User: Which surface of the target does this nanobody cover? The target is a ribosomal subunit interface protein from Psittacicella.

Target sequence: MALDVVGKAFEVTDAIKSHADKVVGKLSKLKVDLSYNTLALKKDGANYVTEYEVQTNLGRFFARGSATDCYVSITEAVNKIYDQVKKKLDKLQHPNKGKVAA

Starting nanobody: QVQLQESGGGLVQPGGSLRLSCAASGSIEDFSRVGWYRQPPGKQREWVATINENDKINYADSVKGRFAISRDNAKNTVYLQMNDLKPEDTAVYYCNAREFGEESWGQGTQVTVSS

Structure prediction before any mutation:
């Protein structure tokens, strides 16, 4: 898995990269093919902001995390992506879910 | 908000080459990601290539070894050199740039690979 980690005026340390790789690794438990994924970091005032984008066979997914702790902001963004992908997978397994019968 | 405009599309024979350009109305140097997507006829838009602000490049498997993305920050322009073109590369090609909270798309340029 080739995660691309980018810092906006922000040093991406080995510790940060290692944490991002570990948390993103949970996506491997979902039955999707990842073609491209990138995680961007910046500091905005007291908060670290993480944007995480992933290209999959189900389409492109995007989420943002924000926290005073950099590692927490990363985890938040990835968890949101996990939830989005899982919801998409659930829809494909149950294509009539949410339809209203007359 | 940056505006993007693609150029360089056209009709080309299989095995031919084209170079696409994407001119930006503002600085692209600091964007976390700039790149190219394409939409083949009757299909959803698909990712082709990206270059990040540290000049790290990623390609879709279908274009590796044939396409090359680059950028010229002084001209605020992103390029896509397309070599050994195949009929499957026929699509509208879109330039894309993303920076925290903002995403910009070009209008697209048609590439047609046909005898």
């Amino acid at each position: 898995m080739a995660l691309d980690v980018v810092g906006k005026a922000f040093e991406v340390t080995d510790a940060i990269k290692s944490h991002a790789d570990k948390v993103v690794g949970k996506l491997s438990k979902l039955k999707v093919d990842l073609s491209y994924n990138t995680l961007a970091l910046k500091k905005d005032g007291a908060n670290y902001v993480t944007e995480y984008e992933v290209q999959t066979n189900l389409g492109r997914f995007f989420a943002r995390g924000s926290a005073t702790d950099c590692y927490v902001s990363i985890t938040e963004a990835v968890n949101k992506i996990y939830d989005q992908v899982k919801k998409k997978l659930d829809k494909l397994q149950h294509p009539n879910k949410g339809k209203v019968a007359a | 908000q940056v505006q993007l405009q693609e150029s360089g599309g056209g009709l080309v024979q299989p095995g031919g080459s084209l170079r696409l350009s994407c001119a930006a109305s503002g600085s692209i140097e600091d964007f976390s990601r700039v790149g190219w997507y394409r939409q083949p006829p009757g299909k959803q838009r698909e990712w082709v290539a990206t270059i990040n602000e540290n000049d790290k490049i990623n390609y879709a498997d279908s274009v590796k070894g044939r396409f090359a993305i680059s950028r010229d920050n002084a001209k605020n322009t992103v390029y896509l050199q397309m070599n050994d073109l195949k009929p499957e590369d026929t699509a509208v090609y879109y330039c894309n740039a993303r920076e925290f909270g903002e995403e910009s798309w070009g209008q697209g340029t048609q590439v047609t690979v046909s005898s």

Advisor: It covers a face of beta strands, where small side chains (V6, T38, A40, V49) and aromatics (Y36, F62) lie among charges (D4, K8, K42, E51, E53, R60). Numbering runs sequentially along each chain, with no antibody scheme. Every structure and outcome here reflects a computed prediction of the interface rather than a laboratory measurement.

User: The starting nanobody is the working design. Its D30, in CDR1, makes a backbone hydrogen bond to target K8, and its F100, in CDR3, rests against target K8, A40, L41, K42, V49 and E51. Is binding gained or reduced with D30G and F100L?

Advisor: Reduced, in the prediction. The mutant has no reliable placement, so its contacts are unknown. Leucine may cover less of that patch and glycine may loosen CDR1, but the effects can't be separated.

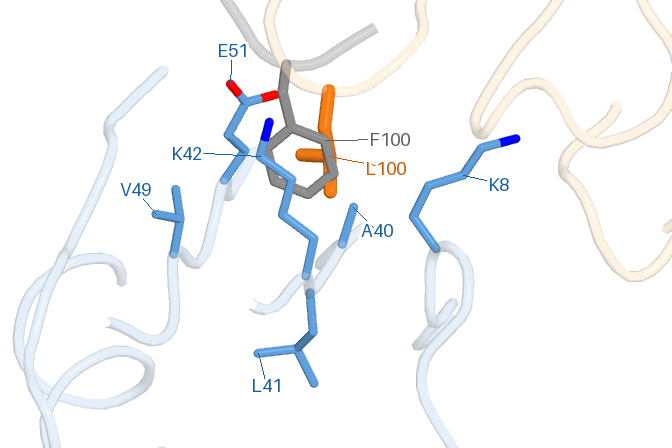
F100L beside target K8, A40, K42 and V49, with the old side chain gray, the new one orange and target residues blue. Only one of the repeated predictions is pictured each time, with dashes for its possible hydrogen bonds; only those that persist from model to model count as bonds in the text.

User: Binder T50, in CDR2, touches target Y36, and F100 covers the A40 and V49 patch. How does a mutant with T50H and F100K fare against the working design?

Advisor: It is predicted to fare worse, with an uncertain pose. Lysine brings a positive charge near target K8 and K42, and histidine may crowd Y36; either could hurt.

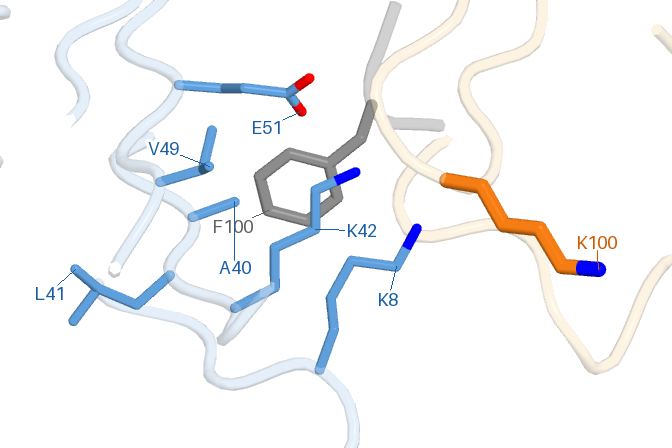
F100K with target K8, K42, V49 and E51.

User: Binder R33, in CDR1, touches target Y36 and forms a salt bridge with target E53, close to the like charge of target R60. T50 also meets Y36. Is binding lower or higher after R33M and T50I?

Advisor: Lower, as modelled, and the complex is poorly defined. Methionine can't keep the salt bridge, which plausibly matters, though isoleucine could share the blame.

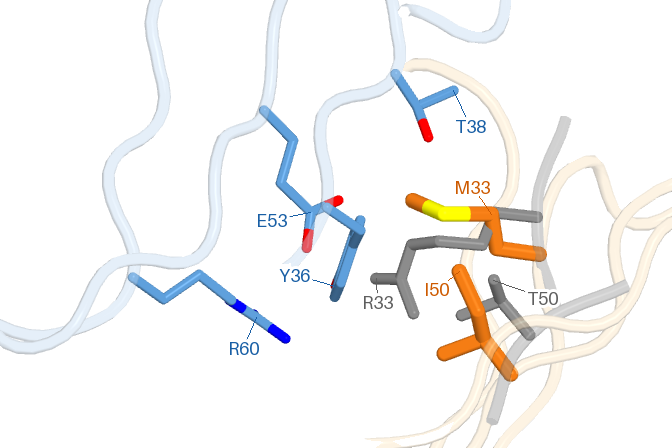
R33M and T50I with target Y36, T38, E53 and R60.

User: Do T50S and F100E, changing the binder's contacts with target Y36 and the A40 patch, make it bind better?

Advisor: No, it is expected to bind worse, and no dependable pose emerges. Serine gives up a methyl group, while glutamate replaces a ring with a negative charge near target E51. Both may weaken packing.

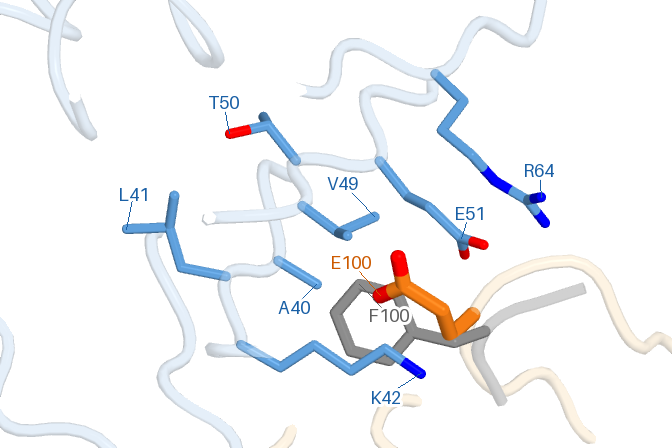
F100E, laid onto the earlier design's pose, with target A40, K42, V49 and E51.

User: In CDR3, G101 hydrogen bonds through its backbone to target E51, while E103 pairs with target R60 and lies near target E53. Up, down or flat for binding with G101S and E103R?

Advisor: Down, by prediction, with the placement unresolved. The charge reversal may turn attraction to R60 into repulsion, although serine could also alter the loop.

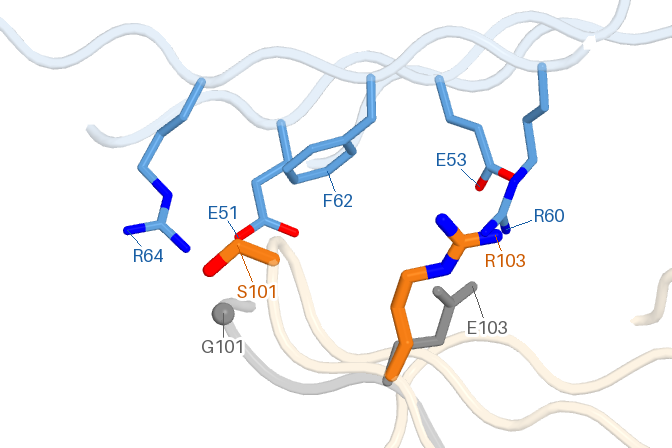
G101S and E103R, laid onto the earlier design's pose, with target E51, E53 and R60.

User: Binder N58, in CDR2, lies against target Y36, and F100 against the A40 patch. Is binding gained or reduced with N58Q and F100L?

Advisor: Predicted binding is reduced, and the pose is unreliable. F100L has now fallen short with different partners, which casts suspicion on it without isolating it.

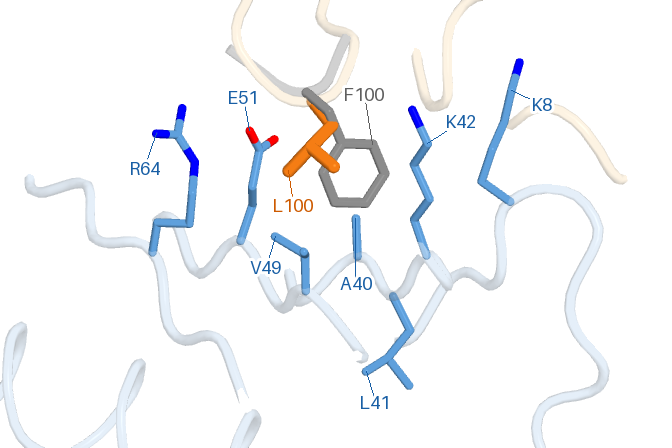
F100L with target K8, A40, V49 and R64.

User: How does the binder fare with F100K and E103D, which change its ring on the A40 patch and its salt bridge to target R60?

Advisor: It fares worse in the model, which can't place it with certainty. Aspartate keeps the charge but has less reach, and lysine lacks a flat face, so both contacts may suffer.

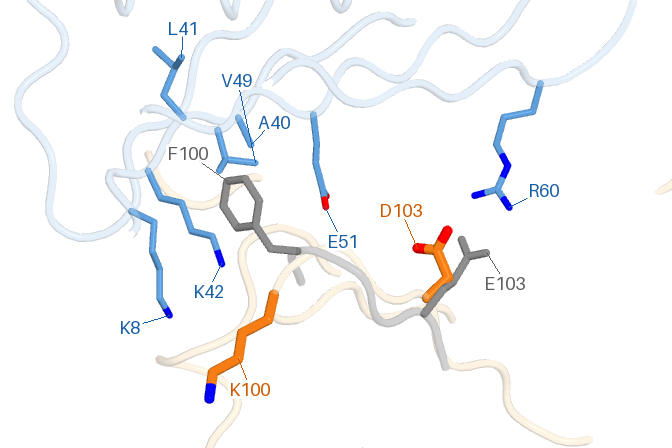
F100K and E103D, laid onto the earlier design's pose, with target K8, K42, E51 and R60.

User: Binder G101 meets target E51 through its backbone. Is binding lower or higher after G101R alone?

Advisor: Neither; it is predicted to be essentially the same, so the working design stays. The pose is doubtful and offers no explanation, but glycine doesn't appear strictly required here.

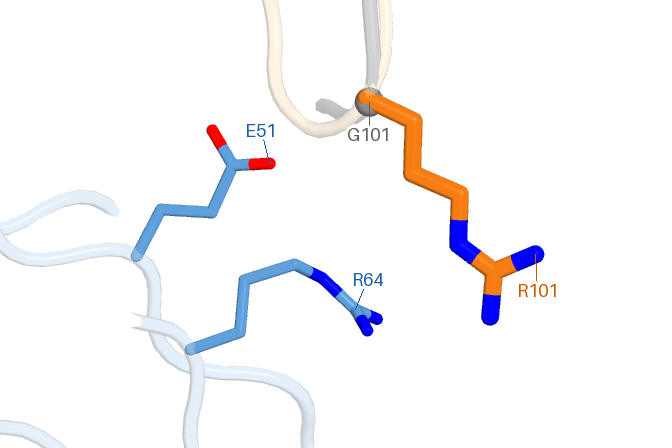
G101R with target E51 and R64.

User: Binder N52, in CDR2, hydrogen bonds to target D4, and G101 to target E51. Do N52G and G101Y improve binding?

Advisor: No, computed binding is worse, with no settled pose. Glycine removes the side chain that can bond to D4. Tyrosine might fit badly too, though the arginine result argues against size alone.

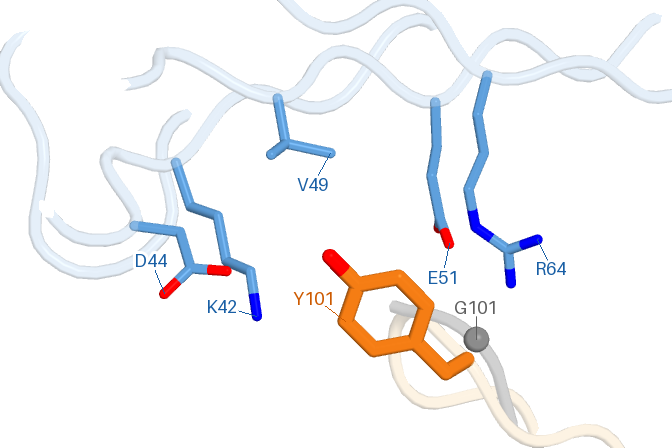
G101Y with target K42, D44, V49, E51 and R64.

User: Up, down or flat for F100L with G101N, where the binder covers the A40 patch and bonds to target E51?

Advisor: Down, as predicted, and the contacts can't be trusted. Losing the ring is again a plausible cause, with asparagine's share unknown. The starting nanobody remains the working design.

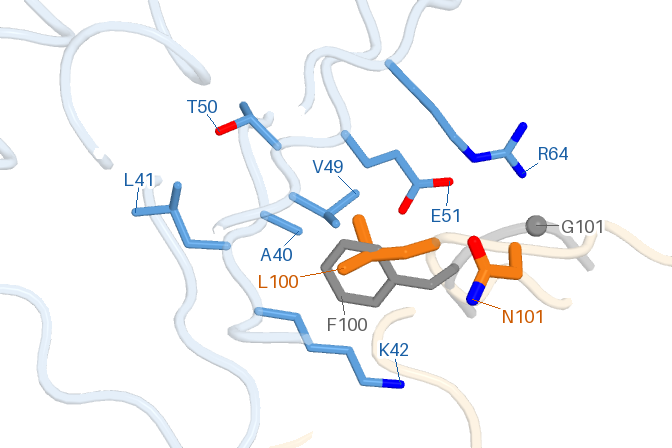
F100L and G101N with target A40, K42, V49 and E51.

User: Binder V34, in CDR1, has no consistent target contact, and K56, in CDR2, only grazes target L3 and D4. Is binding gained or reduced with V34M and K56R?

Advisor: Gained, in the prediction, and both mutations enter the working design. R56 lies against D4 and forms a salt bridge with it, while M34 still makes no lasting contact. Binder Y37 and N96 gain hydrogen bonds to target R60, and binder E99 loses its salt bridge to target K8. Arginine's pairing with D4 may help, or methionine may act indirectly on the loops.

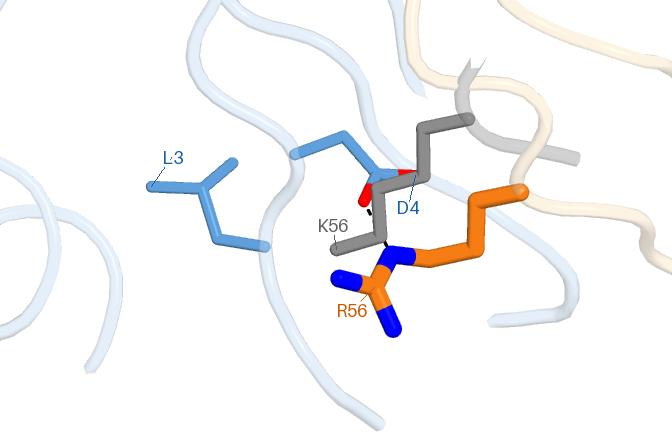
K56R with target L3 and D4.

User: Binder S32, in CDR1, just brushes target V6, K8, T38 and A40, and R56 pairs with target D4. How does a mutant with S32Y and R56K compare?

Advisor: It is predicted to fare far better and becomes the working design. Y32 settles onto V6, T38 and A40 and hydrogen bonds to target E51, while the restored K56 keeps a salt bridge to D4. Nearby contacts shift, with binder E29 gaining a backbone bond to K8 and binder R33 losing its packing against target Y36. The ring likely fills space that serine leaves empty, though this pair doesn't isolate it.

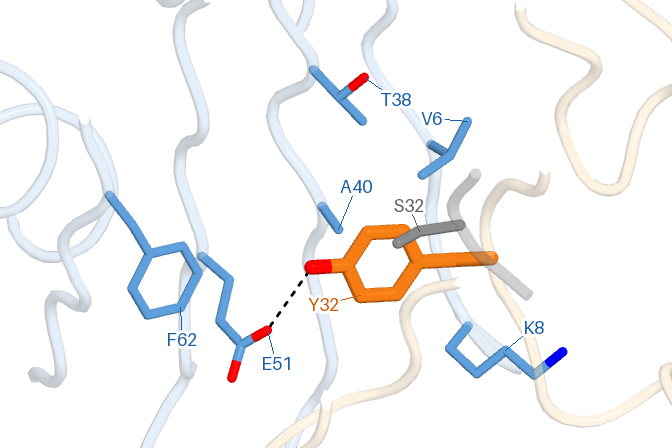
S32Y with target V6, K8, T38, A40 and E51.

User: Binder Y32 now covers target V6, T38 and A40 and bonds to E51. Binder N58 touches target Y36 and hydrogen bonds to D4. Is binding lower or higher after Y32F and N58K?

Advisor: Much lower, as modelled. F32 keeps the packing but has no hydroxyl for E51. K58 keeps Y36, forms a salt bridge with D4 and bonds to the backbone of target A2, while binder E29 loses its bond to target K8. The missing E51 bond is a reasonable suspect, but lysine may also disturb CDR2 despite its new contacts.

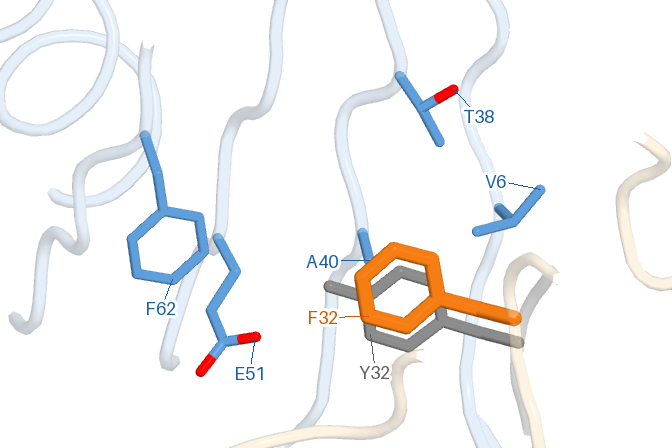
Y32F with target V6, T38, A40 and E51.

User: Does Y32W alone, replacing the ring that covers target V6, T38 and A40 and bonds to E51, make binding better?

Advisor: Yes, predicted binding goes up, and W32 is carried forward. It keeps that packing and the E51 hydrogen bond, and also lies against target E51 and E53. Binder F31 gains a backbone bond to target K8, and binder N54 gains bonds to target D4 and the V5 backbone. Tryptophan probably suits the site because it offers a broader surface while retaining a donor, its ring NH.

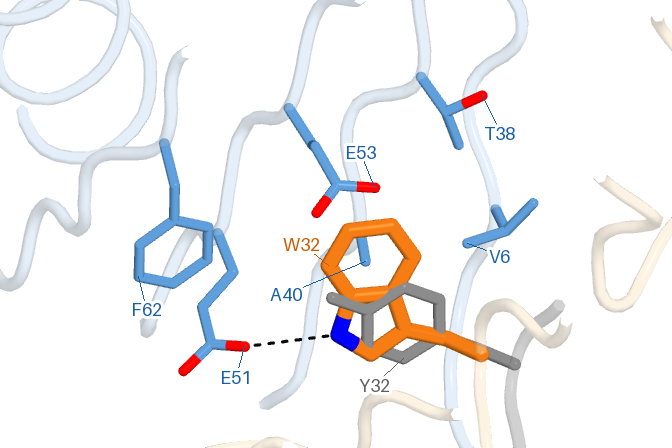
Y32W with target V6, T38, A40, E51 and E53.

User: Binder N54, in CDR2, has those bonds to D4 and V5 and touches target V6. R98, in CDR3, forms a salt bridge with target E53 and leans on target F62, near R60. Up, down or flat for N54W and R98K?

Advisor: Sharply down, by prediction. W54 touches target V6 and G7 but loses the hydrogen bonds. K98 keeps F62 and, despite its charge, loses the salt bridge. Binder E29 and F31 also release target K8, though D30 picks it up. Lost polar contacts at either site could explain the drop.

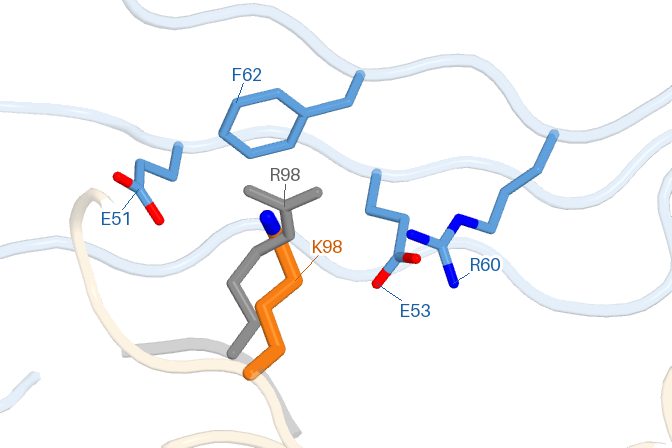
R98K with target E51, E53, R60 and F62.

User: Binder N52 hydrogen bonds to target D4 and touches V6. Is binding gained or reduced with N52T?

Advisor: Gained, in the model, so T52 joins the working design. It keeps the hydrogen bond and now nestles against target D4 and T38 instead of V6. Binder Y37 also gains a bond to target Y36. Threonine's compact, branched side chain seems to fit more snugly while still serving the aspartate.

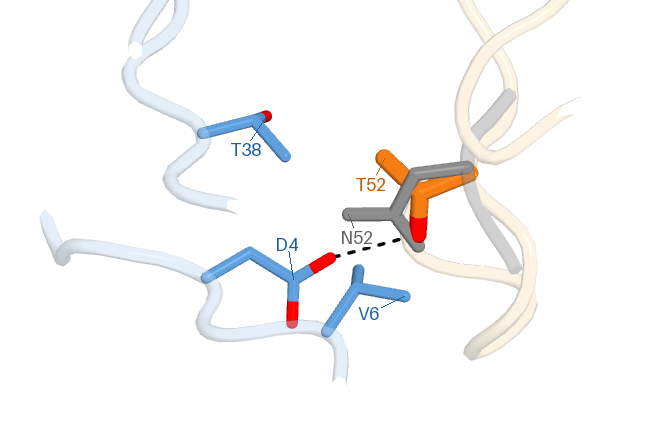
N52T with target D4, V6 and T38.

User: Binder R98 pairs with target E53 and leans on F62, close to R60's positive charge. How does R98Y fare?

Advisor: It is predicted to fare far worse. Y98 touches E53 and F62 and hydrogen bonds to R60, but the salt bridge is gone. Binder W32 and R33 lose their packing against target E53 as well. Arginine's pairing with that glutamate appears to outweigh any repulsion from R60, consistent with the lysine mutant, which also lacks the bridge.

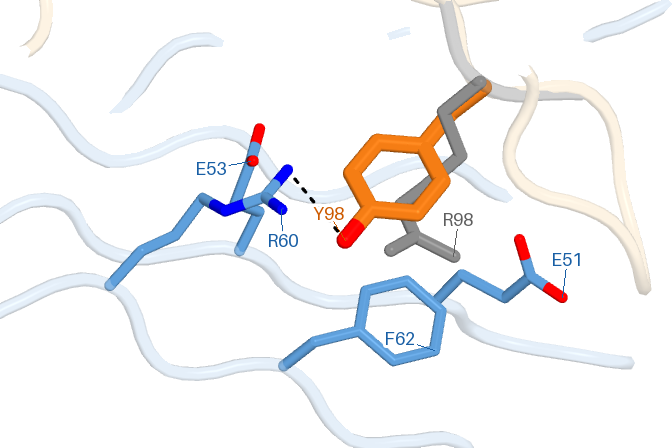
R98Y with target E51, E53, R60 and F62.

User: Binder T52 bonds to target D4 and touches T38, while F100 still covers the A40 patch. Is binding lower or higher after T52A and F100I?

Advisor: Expected binding is much lower, and the mutant can't be placed reliably. Alanine has no hydroxyl for D4, and isoleucine lacks the ring's breadth. Either or both may be responsible.

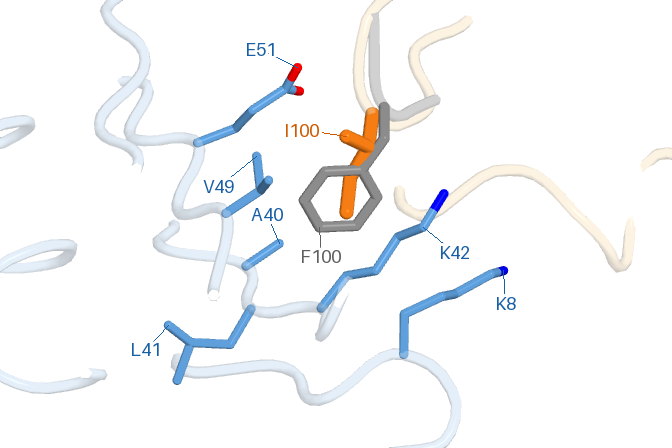
F100I with target K8, A40, K42, V49 and E51.

User: Binder F100 rests against target K8, A40, L41, K42, V49 and E51. Does F100L by itself improve binding?

Advisor: No, it is predicted to bind worse. L100 still meets K8, K42 and E51 but no longer reaches A40, L41 or V49. This isolates the position: hydrophobicity alone seems insufficient, and the ring probably supplies the reach to cover the patch. That fits the poorer results of every mutant with leucine, isoleucine, lysine or glutamate here.

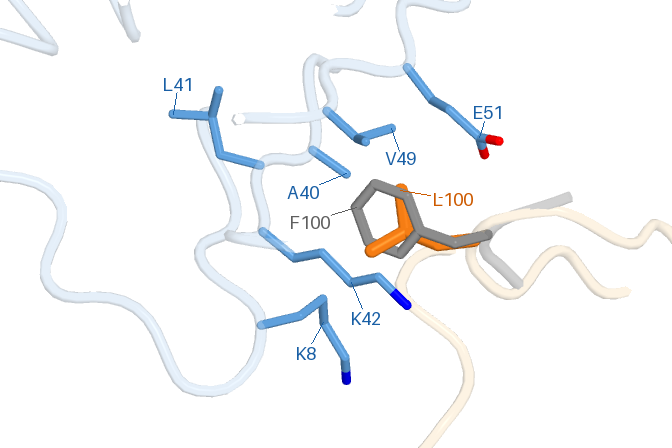
F100L with target K8, A40, L41, K42, V49 and E51.

User: Which design is best overall, and what does this target want from a binder?

Advisor: The best carries S32W, V34M and N52T. It is predicted to bind far better than the start, with a confidently modelled interface.

Final sequence: QVQLQESGGGLVQPGGSLRLSCAASGSIEDFWRMGWYRQPPGKQREWVATITENDKINYADSVKGRFAISRDNAKNTVYLQMNDLKPEDTAVYYCNAREFGEESWGQGTQVTVSS

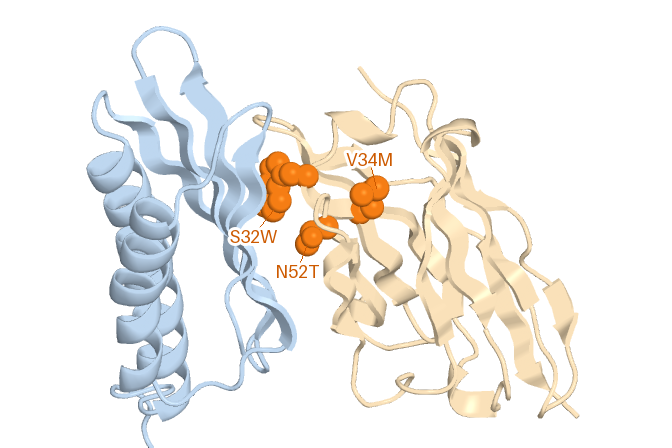
The whole final complex, with the target pale blue, the binder pale orange and side chains that differ from the start as orange spheres.

The predictions favor broad aromatic side chains over the target's small strand residues. Binder position 32 does best with tryptophan, covering V6, T38 and A40 and donating a hydrogen bond to E51. Position 100 does best with phenylalanine, spanning A40 and V49 between the lysines.

They also favor well-matched polar partners: arginine at binder 98 for target E53, and threonine at 52 for target D4. Binder R33, N54 and E103 engage target E53, D4 and R60 respectively, while W47, T50 and N58 surround target Y36. None of these is changed alone, so their individual worth is less certain, as is that of M34.

The predictions argue against aliphatic or charged replacements for binder F100 and against giving up the R98 salt bridge. More tentatively, they discourage removing the hydrogen-bonding groups at binder 32, 52 and 54, even when a mutant gains new contacts elsewhere.